Redesigning a nanobody against a Bacillota DUF3870 protein

The nanobody covered a surface of strands, loops and flanking helices on its target, a DUF3870 domain-containing protein from Bacillota. This surface mixed hydrophobic side chains with charged ones and exposed backbone. All structures were computed, and every change in binding was a prediction from the modelled interface, not a measurement.

Target sequence: MKTLIVAGHARLPGGMAAKSLYETITITAEVDRKYGVIIEASCTLATEHARTYFSSLLKGYSLQDGLEEPLEEIRTRYLGKAGNALESALKDLYKQYQQVNS

Starting nanobody sequence: QVQLVESGGGVVQTGDSLMLSCTVSGHLSDDYLLGWFRQTPRKQREFVAAISSEGDTTIYGNSVKGRFTVSRDNAKNMVYLRMNSLKPEDTAVYFCAVRDFSYGRSDSRKVYDYWGQGTQVTVSS

Predicted structure:
């Protein structure tokens, strides 16, 4: 197998009303080992359309090049309440990627 | 200098197949990714597909997965995009582009390093 999965997590806003209602958002990305290019991505957004759209923003980017372009895609194209959480989860994912390659 | 030239675009009908070619000239390293992108007037540029220099990594955009196939001919220095089951929403200018991983990035953008001029694909209903 020539790929690996990296994941990142962040809290969703407004999930603090009760302990059992606390939620996180998770991003997963399957990347090729050689170039760090995102082959597949997914997240825990509630709708399939949102998950598929999110994936389309990331596919083809290389994590070796950092996050500037993927973060800008999220900021400009995702207008839902989870936008900040998606950015934070992607930054967490990048930390995991850097630990494997540093 | 690396130059990329797309060919094979045209006007086809819904359900048809079409094959685009990207001819690569100039010197590339052993480690590159060749990607296909498309642009319509209404939308931002969209990632379509990519293939690594050795052909062992292929990536497909969600809207084309299962319908499009990217392949390469190392002897001719060409990369192909076979487009099956074409739909009107596939109408766009298609660009090939290369990211050369031996090349350090002086530009903070992670977009591909070299781009072709594009070829028009029009799918009529």
């Amino acid at each position: 197998m020539k790929t690996l999965i990296v994941a990142g997590h962040a809290r969703l806003p407004g999930g603090m009303a009760a302990k059992s209602l606390y939620e996180t958002i998770t991003i997963t990305a399957e990347v090729d080992r050689k170039y760090g290019v995102i082959i597949e991505a997914s997240c825990t957004l509630a709708t399939e359309h949102a998950r598929t759209y999110f994936s389309s923003l990331l596919k083809g980017y290389s994590l070796q090049d950092g996050l500037e372009e993927p973060l800008e895609e999220i900021r400009t194209r995702y207008l839902g309440k989870a936008g900040n959480a998606l950015e934070s989860a992607l930054k967490d994912l990048y930390k995991q990627y850097q630990q494997v390659n540093s | 200098q690396v130059q990329l030239v797309e060919s094979g675009g045209g006007v086809v009908q819904t359900g048809d197949s079409l094959m685009l070619s990207c001819t690569v000239s100039g010197h590339l390293s052993d480690d590159y990714l060749l990607g296909w992108f498309r642009q319509t007037p209404r939308k931002q540029r969209e990632f379509v597909a990519a293939i690594s220099s050795e052909g062992d990594t292929t990536i497909y955009g969600n809207s084309v997965k299962g319908r499009f196939t990217v392949s390469r001919d190392n002897a001719k220095n060409m990369v192909y995009l076979r487009m099956n089951s074409l739909k009107p929403e596939d109408t766009a200018v298609y660009f090939c582009a290369v990211r050369d991983f031996s090349y350090g990035r002086s530009d903070s953008r992670k977009v591909y390093d070299y781009w072709g001029q594009g070829t028009q694909v029009t799918v009529s209903s």

Residues are numbered sequentially along each chain, not by an antibody scheme. At the outset, the binder's CDR1 and CDR2 lay against target Asp32, Lys34, Tyr35, Val37 and Ile39. Its framework met target Lys59 and Gly60, while CDR3 reached Tyr35, Ser62 and Asp65. Each step edited the current lead, initially this design.

In step 1, p.Gly104Pro/p.Asp107Leu/p.Val111Arg left the nanobody a stronger predicted binder and became the current lead. In CDR3, Val111 had made no lasting contact. Arg111 hydrogen-bonded to the backbone of target Lys59, packed against Tyr61 and formed a backbone hydrogen bond with Glu69. Arginine's reach and hydrogen-bond donors plausibly suited this exposed loop. Positions 104 and 107 stayed clear of the target, although they may have contributed by shaping CDR3.

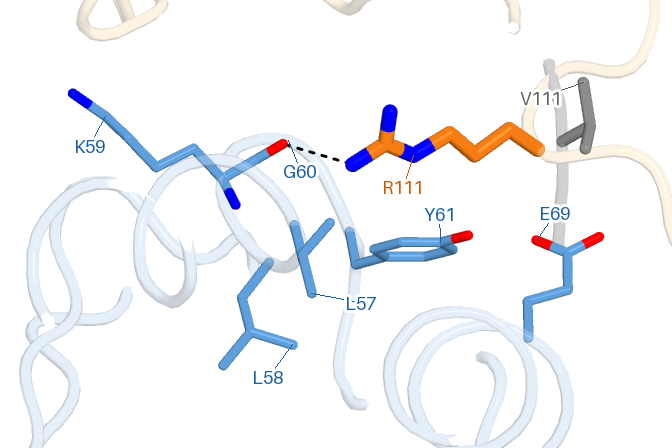
The p.Val111Arg edit near target Lys59, Tyr61 and Glu69, with the old side chain gray, the new one orange and target residues blue. These views use one predicted model apiece and draw its polar contacts as dashes; a bond that most other predictions lack is treated as absent in the text.

Relative to the current lead, p.Tyr32Phe/p.Phe101Ile in step 2 made the nanobody a far poorer predicted binder. No reliable complex emerged. Binder Tyr32, in CDR1, had only grazed target Tyr35, whereas Phe101, in CDR3, had packed against Tyr35 and Ser62. Losing that flat ring seemed the likelier cause.

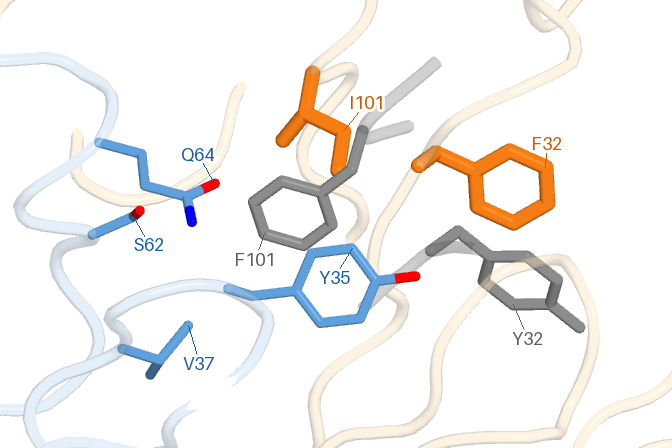
The p.Tyr32Phe and p.Phe101Ile edits near target Tyr35, Val37 and Ser62.

Adding p.Ser53Val/p.Arg111Gln in step 3 was expected to weaken binding. The binder's Gln111 retained the contacts with target Tyr61 and Glu69 but lost the hydrogen bond to the Lys59 backbone, perhaps because glutamine is shorter. In CDR2, Val53 gave up serine's faint contact with target Tyr35.

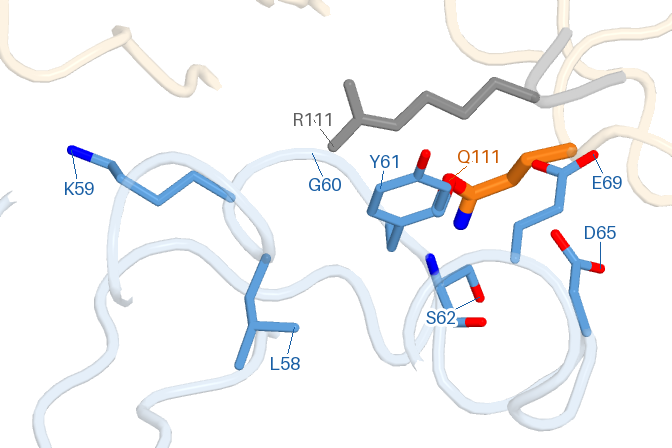
The p.Arg111Gln edit near target Lys59, Tyr61 and Glu69.

In step 4, p.Arg99His/p.Arg111Asp left a much weaker predicted binder. The complex could not be modelled with confidence. Binder Arg99, in CDR3, had formed a salt bridge with target Asp65, which a short, mostly neutral histidine would struggle to replace. Asp111 probably also suited the nearby backbone oxygens and acidic side chains poorly.

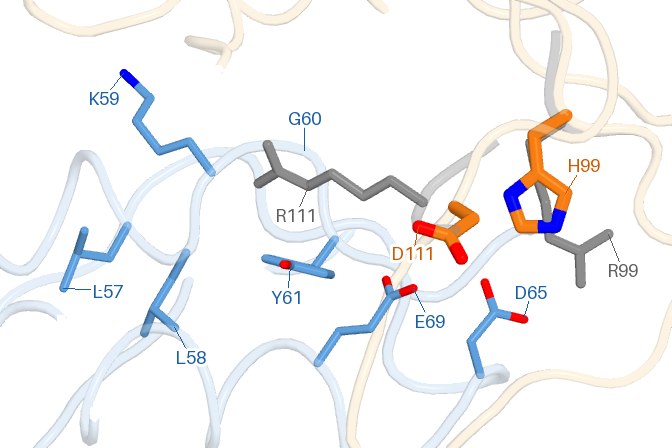
The p.Arg99His and p.Arg111Asp edits, laid onto the earlier pose, near target Lys59, Asp65 and Glu69.

Compared with the current lead, p.Arg99Ile/p.Lys110Tyr in step 5 gave far poorer predicted binding. Binder Ile99 touched target Asp65 but could not pair with its charge, and Tyr110 merely brushed Glu69, with which Lys110 had made a backbone hydrogen bond. The nanobody shifted, and its Asp31 lost hold of target Lys34 and Tyr35. The missing salt bridge may have helped fix the orientation.

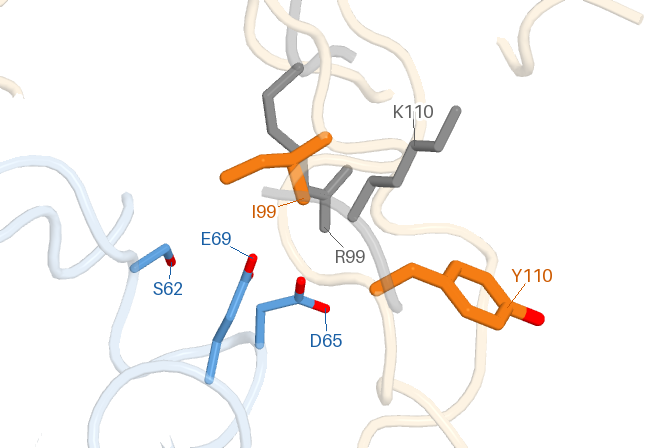
The p.Arg99Ile and p.Lys110Tyr edits near target Ser62, Asp65 and Glu69.

Introducing p.Glu54Leu/p.Thr58Ser into CDR2 in step 6 was predicted to loosen binding. Binder Glu54 had formed a salt bridge with target Lys34, which the uncharged leucine scarcely reached. Ser58 lost only a marginal contact with target Ile39, so the broken charge pair was the more plausible explanation.

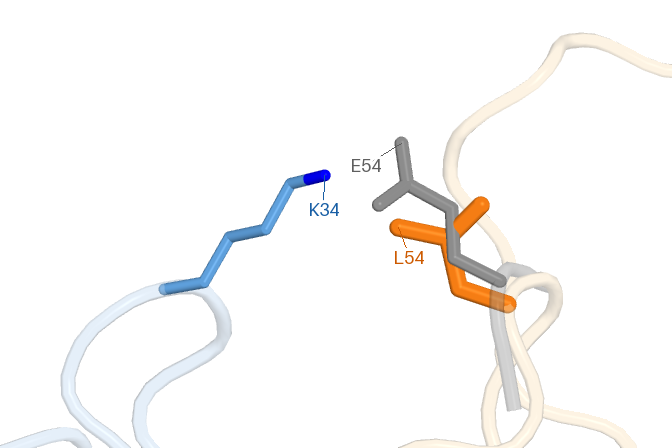
The p.Glu54Leu edit beside target Lys34.

In step 7, p.Phe101Lys/p.Tyr112Lys left the nanobody a far weaker binder in the model. No dependable pose was found. Flexible, charged lysines replaced the CDR3 ring that had packed on target Tyr35 and another that had skimmed Gly60. The largely nonpolar site around binder position 101 probably offered little to a charge.

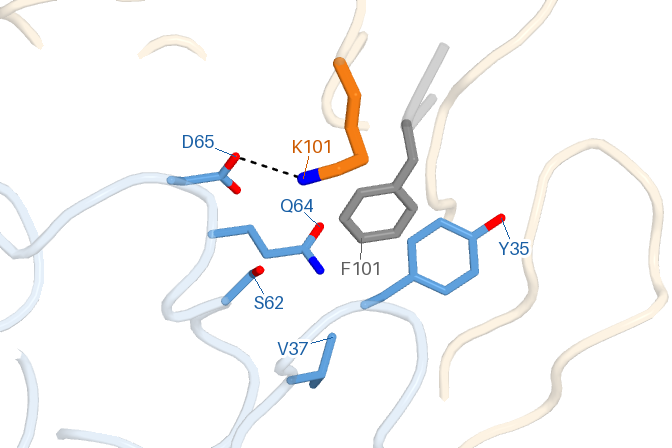
The p.Phe101Lys edit near target Tyr35, Val37 and Ser62.

Relative to the current lead, p.Ser52Ile/p.Arg109Gly in step 8 made a better predicted binder, and both edits were kept. In CDR2, Ser52 had packed only against target Tyr35, but Ile52 also reached Asp32 and Val37, apparently filling the space more fully. Binder Phe101 now met Val37 too. The gain came even though Gly109 gave up a salt bridge with target Glu68 and binder Thr57 lost contact with Asp32.

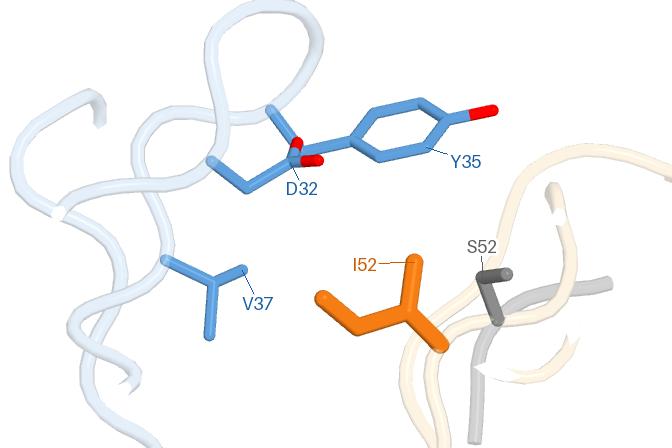
The p.Ser52Ile edit among target Asp32, Tyr35 and Val37.

Adding p.Tyr103Leu/p.Lys110Phe in step 9 was expected to tighten binding, and this variant became the current lead. Binder position 103 made no stable contact before or after. Lys110 had by now only grazed target Glu69, and Phe110 lightly touched Glu69 and Glu73, so direct contacts explained little. CDR3 may have settled differently, since its Arg105 gained a salt bridge with target Glu69 and Arg111 a hydrogen bond to the Gly60 backbone. Framework Lys65 also paired with target Glu40.

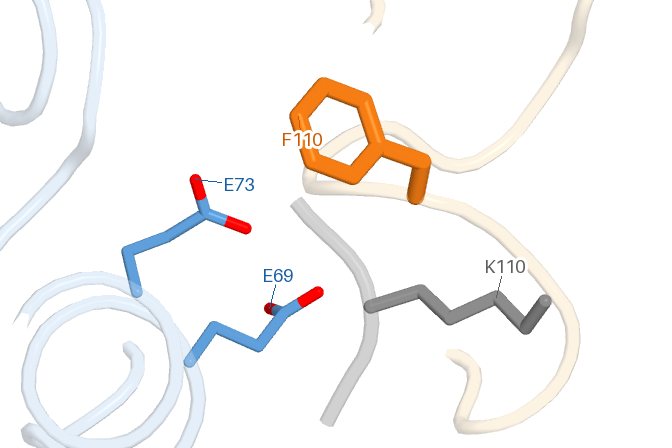
The p.Lys110Phe edit near target Glu69 and Glu73, with the old binder laid onto the new pose.

In step 10, p.Leu33Phe/p.Arg105Ser left a much weaker predicted binder. In CDR1, Phe33 preserved leucine's packing on target Val37 and added Gly60. In CDR3, Ser105 hydrogen-bonded to target Asp65 but forfeited the salt bridge with Glu69. The lost charge may have been costly on this acidic patch, although the bulkier residue 33 could also have contributed.

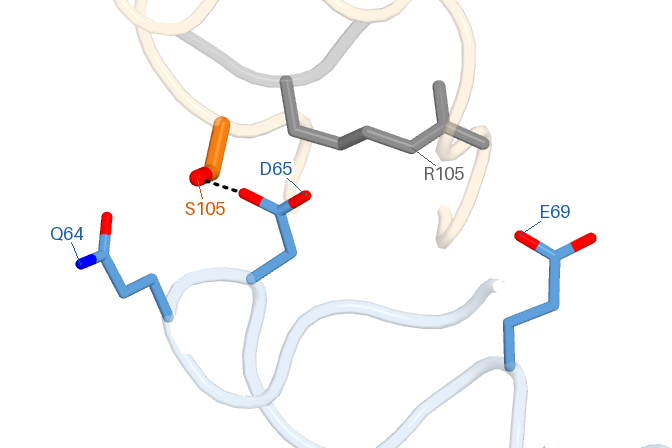
The p.Arg105Ser edit near target Gln64, Asp65 and Glu69.

Against the current lead, p.Ile52Trp/p.Phe101Tyr in step 11 made the nanobody a far poorer predicted binder. It had no convincing placement on the target. Binder Ile52 and Phe101 had both packed against target Tyr35 and Val37, and a large indole or an added hydroxyl may have overfilled this shared site.

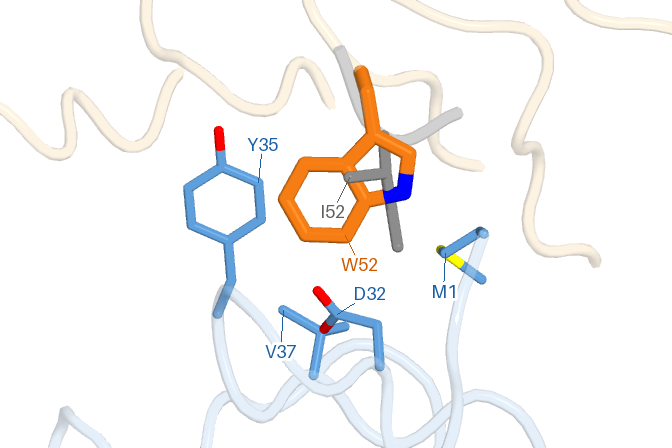
The p.Ile52Trp edit near target Asp32, Tyr35 and Val37.

Adding p.Ile52Ser/p.Tyr112Phe in step 12 was predicted to weaken binding greatly. Binder Ser52 kept target Tyr35 but lost Asp32 and Val37, and Phe101 also came away from Val37. Binder Tyr112 had by this stage been hydrogen-bonding to the backbone of target Gly60, and phenylalanine, lacking the hydroxyl, made no lasting contact. Either loss could have mattered.

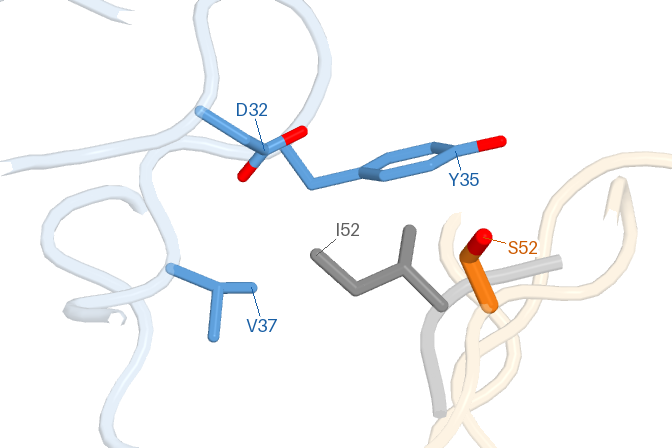
The p.Ile52Ser edit near target Asp32, Tyr35 and Val37.

In step 13, p.Leu33Ile/p.Arg99His/p.Arg111Thr left the nanobody a weaker predicted binder. Its Ile33 still packed on target Val37, but His99 hardly reached Asp65. Binder Thr111 kept target Tyr61 and bonded to the Ser62 backbone while losing the bonds to Lys59, Gly60 and Glu69. New contacts, including a salt bridge from binder Arg45 to target Glu69, may have cushioned these losses.

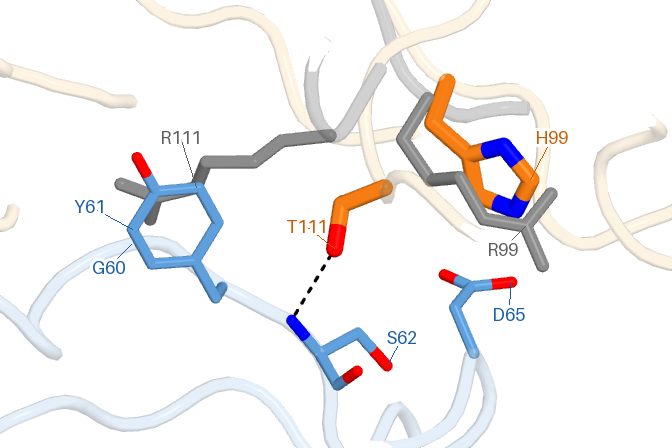
The p.Arg99His and p.Arg111Thr edits near target Gly60, Tyr61, Ser62 and Asp65, with the old binder laid onto the new pose.

Relative to the current lead, p.Ile52Tyr/p.Tyr112Glu in step 14 produced far poorer predicted binding. Binder Tyr52 retained isoleucine's partners, reached target Met1 and hydrogen-bonded to Asp32. However, neighbouring Glu54 lost target Lys34 and Tyr35, suggesting that the ring displaced CDR2. Binder Glu112 also lost the bond to target Gly60.

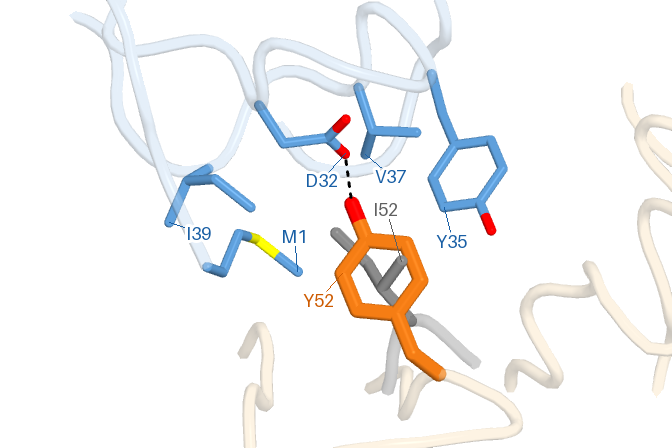
The p.Ile52Tyr edit near target Met1, Asp32, Tyr35 and Val37.

Introducing p.Phe101Tyr/p.Arg105Lys/p.Tyr112Pro in step 15 was expected to make binding much weaker. The model gave no trustworthy complex. Binder Lys105 preserved the charge that had paired with target Glu69, but Tyr101 again brought a hydroxyl toward Tyr35 and Val37. Pro112 could not donate a hydrogen bond to target Gly60 and may have distorted CDR3.

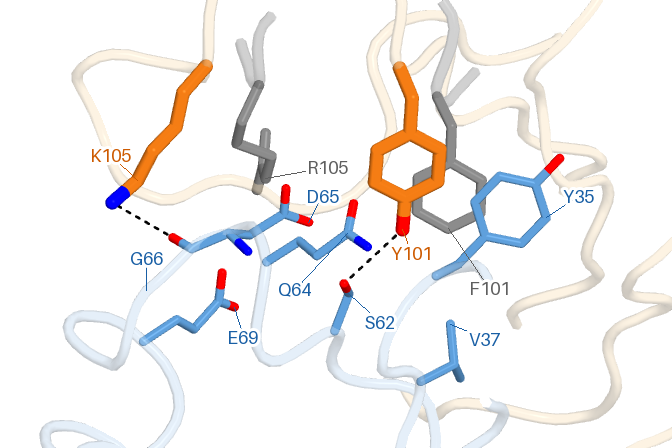
The p.Phe101Tyr and p.Arg105Lys edits near target Tyr35, Val37, Asp65 and Glu69.

In step 16, p.Leu33Gly/p.Arg111Leu left a far weaker predicted binder. Without a side chain, binder Gly33 lost target Val37. Leu111 packed against target Asp65 instead of hydrogen-bonding to the Lys59 and Gly60 backbone, as might be expected of a nonpolar residue. Binder Arg105 and Tyr112 lost their polar contacts too, suggesting a wider loosening of CDR3.

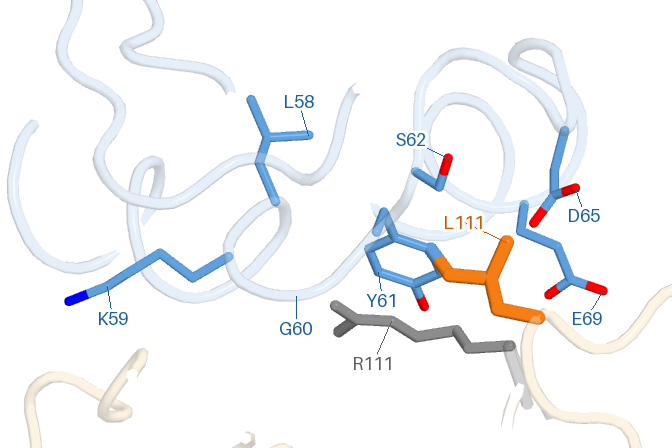
The p.Arg111Leu edit near target Lys59, Gly60, Tyr61 and Asp65.

The best design was therefore that of step 9, carrying p.Ser52Ile/p.Tyr103Leu/p.Gly104Pro/p.Asp107Leu/p.Arg109Gly/p.Lys110Phe/p.Val111Arg. Its interface was confidently modelled, and its predicted binding was far better than that of the starting nanobody.

Final nanobody sequence: QVQLVESGGGVVQTGDSLMLSCTVSGHLSDDYLLGWFRQTPRKQREFVAAIISEGDTTIYGNSVKGRFTVSRDNAKNMVYLRMNSLKPEDTAVYFCAVRDFSLPRSLSGFRYDYWGQGTQVTVSS

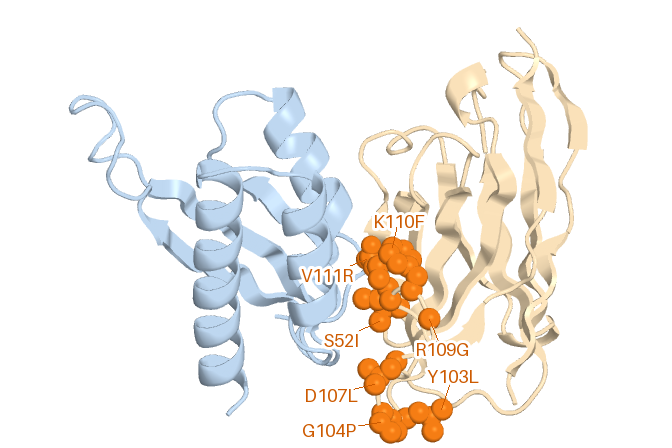
The whole final complex, with the target pale blue, the binder pale orange and the side chains that differ from the start shown as orange spheres.

Because edits always came in groups, the preferences at single positions remain inferences. Over target Tyr35 and Val37, the predictions favored snug hydrophobic packing from binder Leu33, Ile52 and Phe101, bordered by Asp31 and Glu54 pairing with target Lys34. Along the target's Lys59 to Tyr61 loop, they favored the hydrogen-bond donors Arg111 and Tyr112, supported by the unedited framework residues Phe47, Tyr60 and Asn62. Opposite target Asp65 and Glu69, they favored the long, positive side chains of binder Arg99 and Arg105.

The predictions argued against serine or a large ring at binder position 52, against replacing Phe101 or Tyr112 even conservatively, and against removing the charge at 54, 99, 105 or 111. They favored side chains that fitted while preserving their neighbours' contacts over those that merely touched more of the target.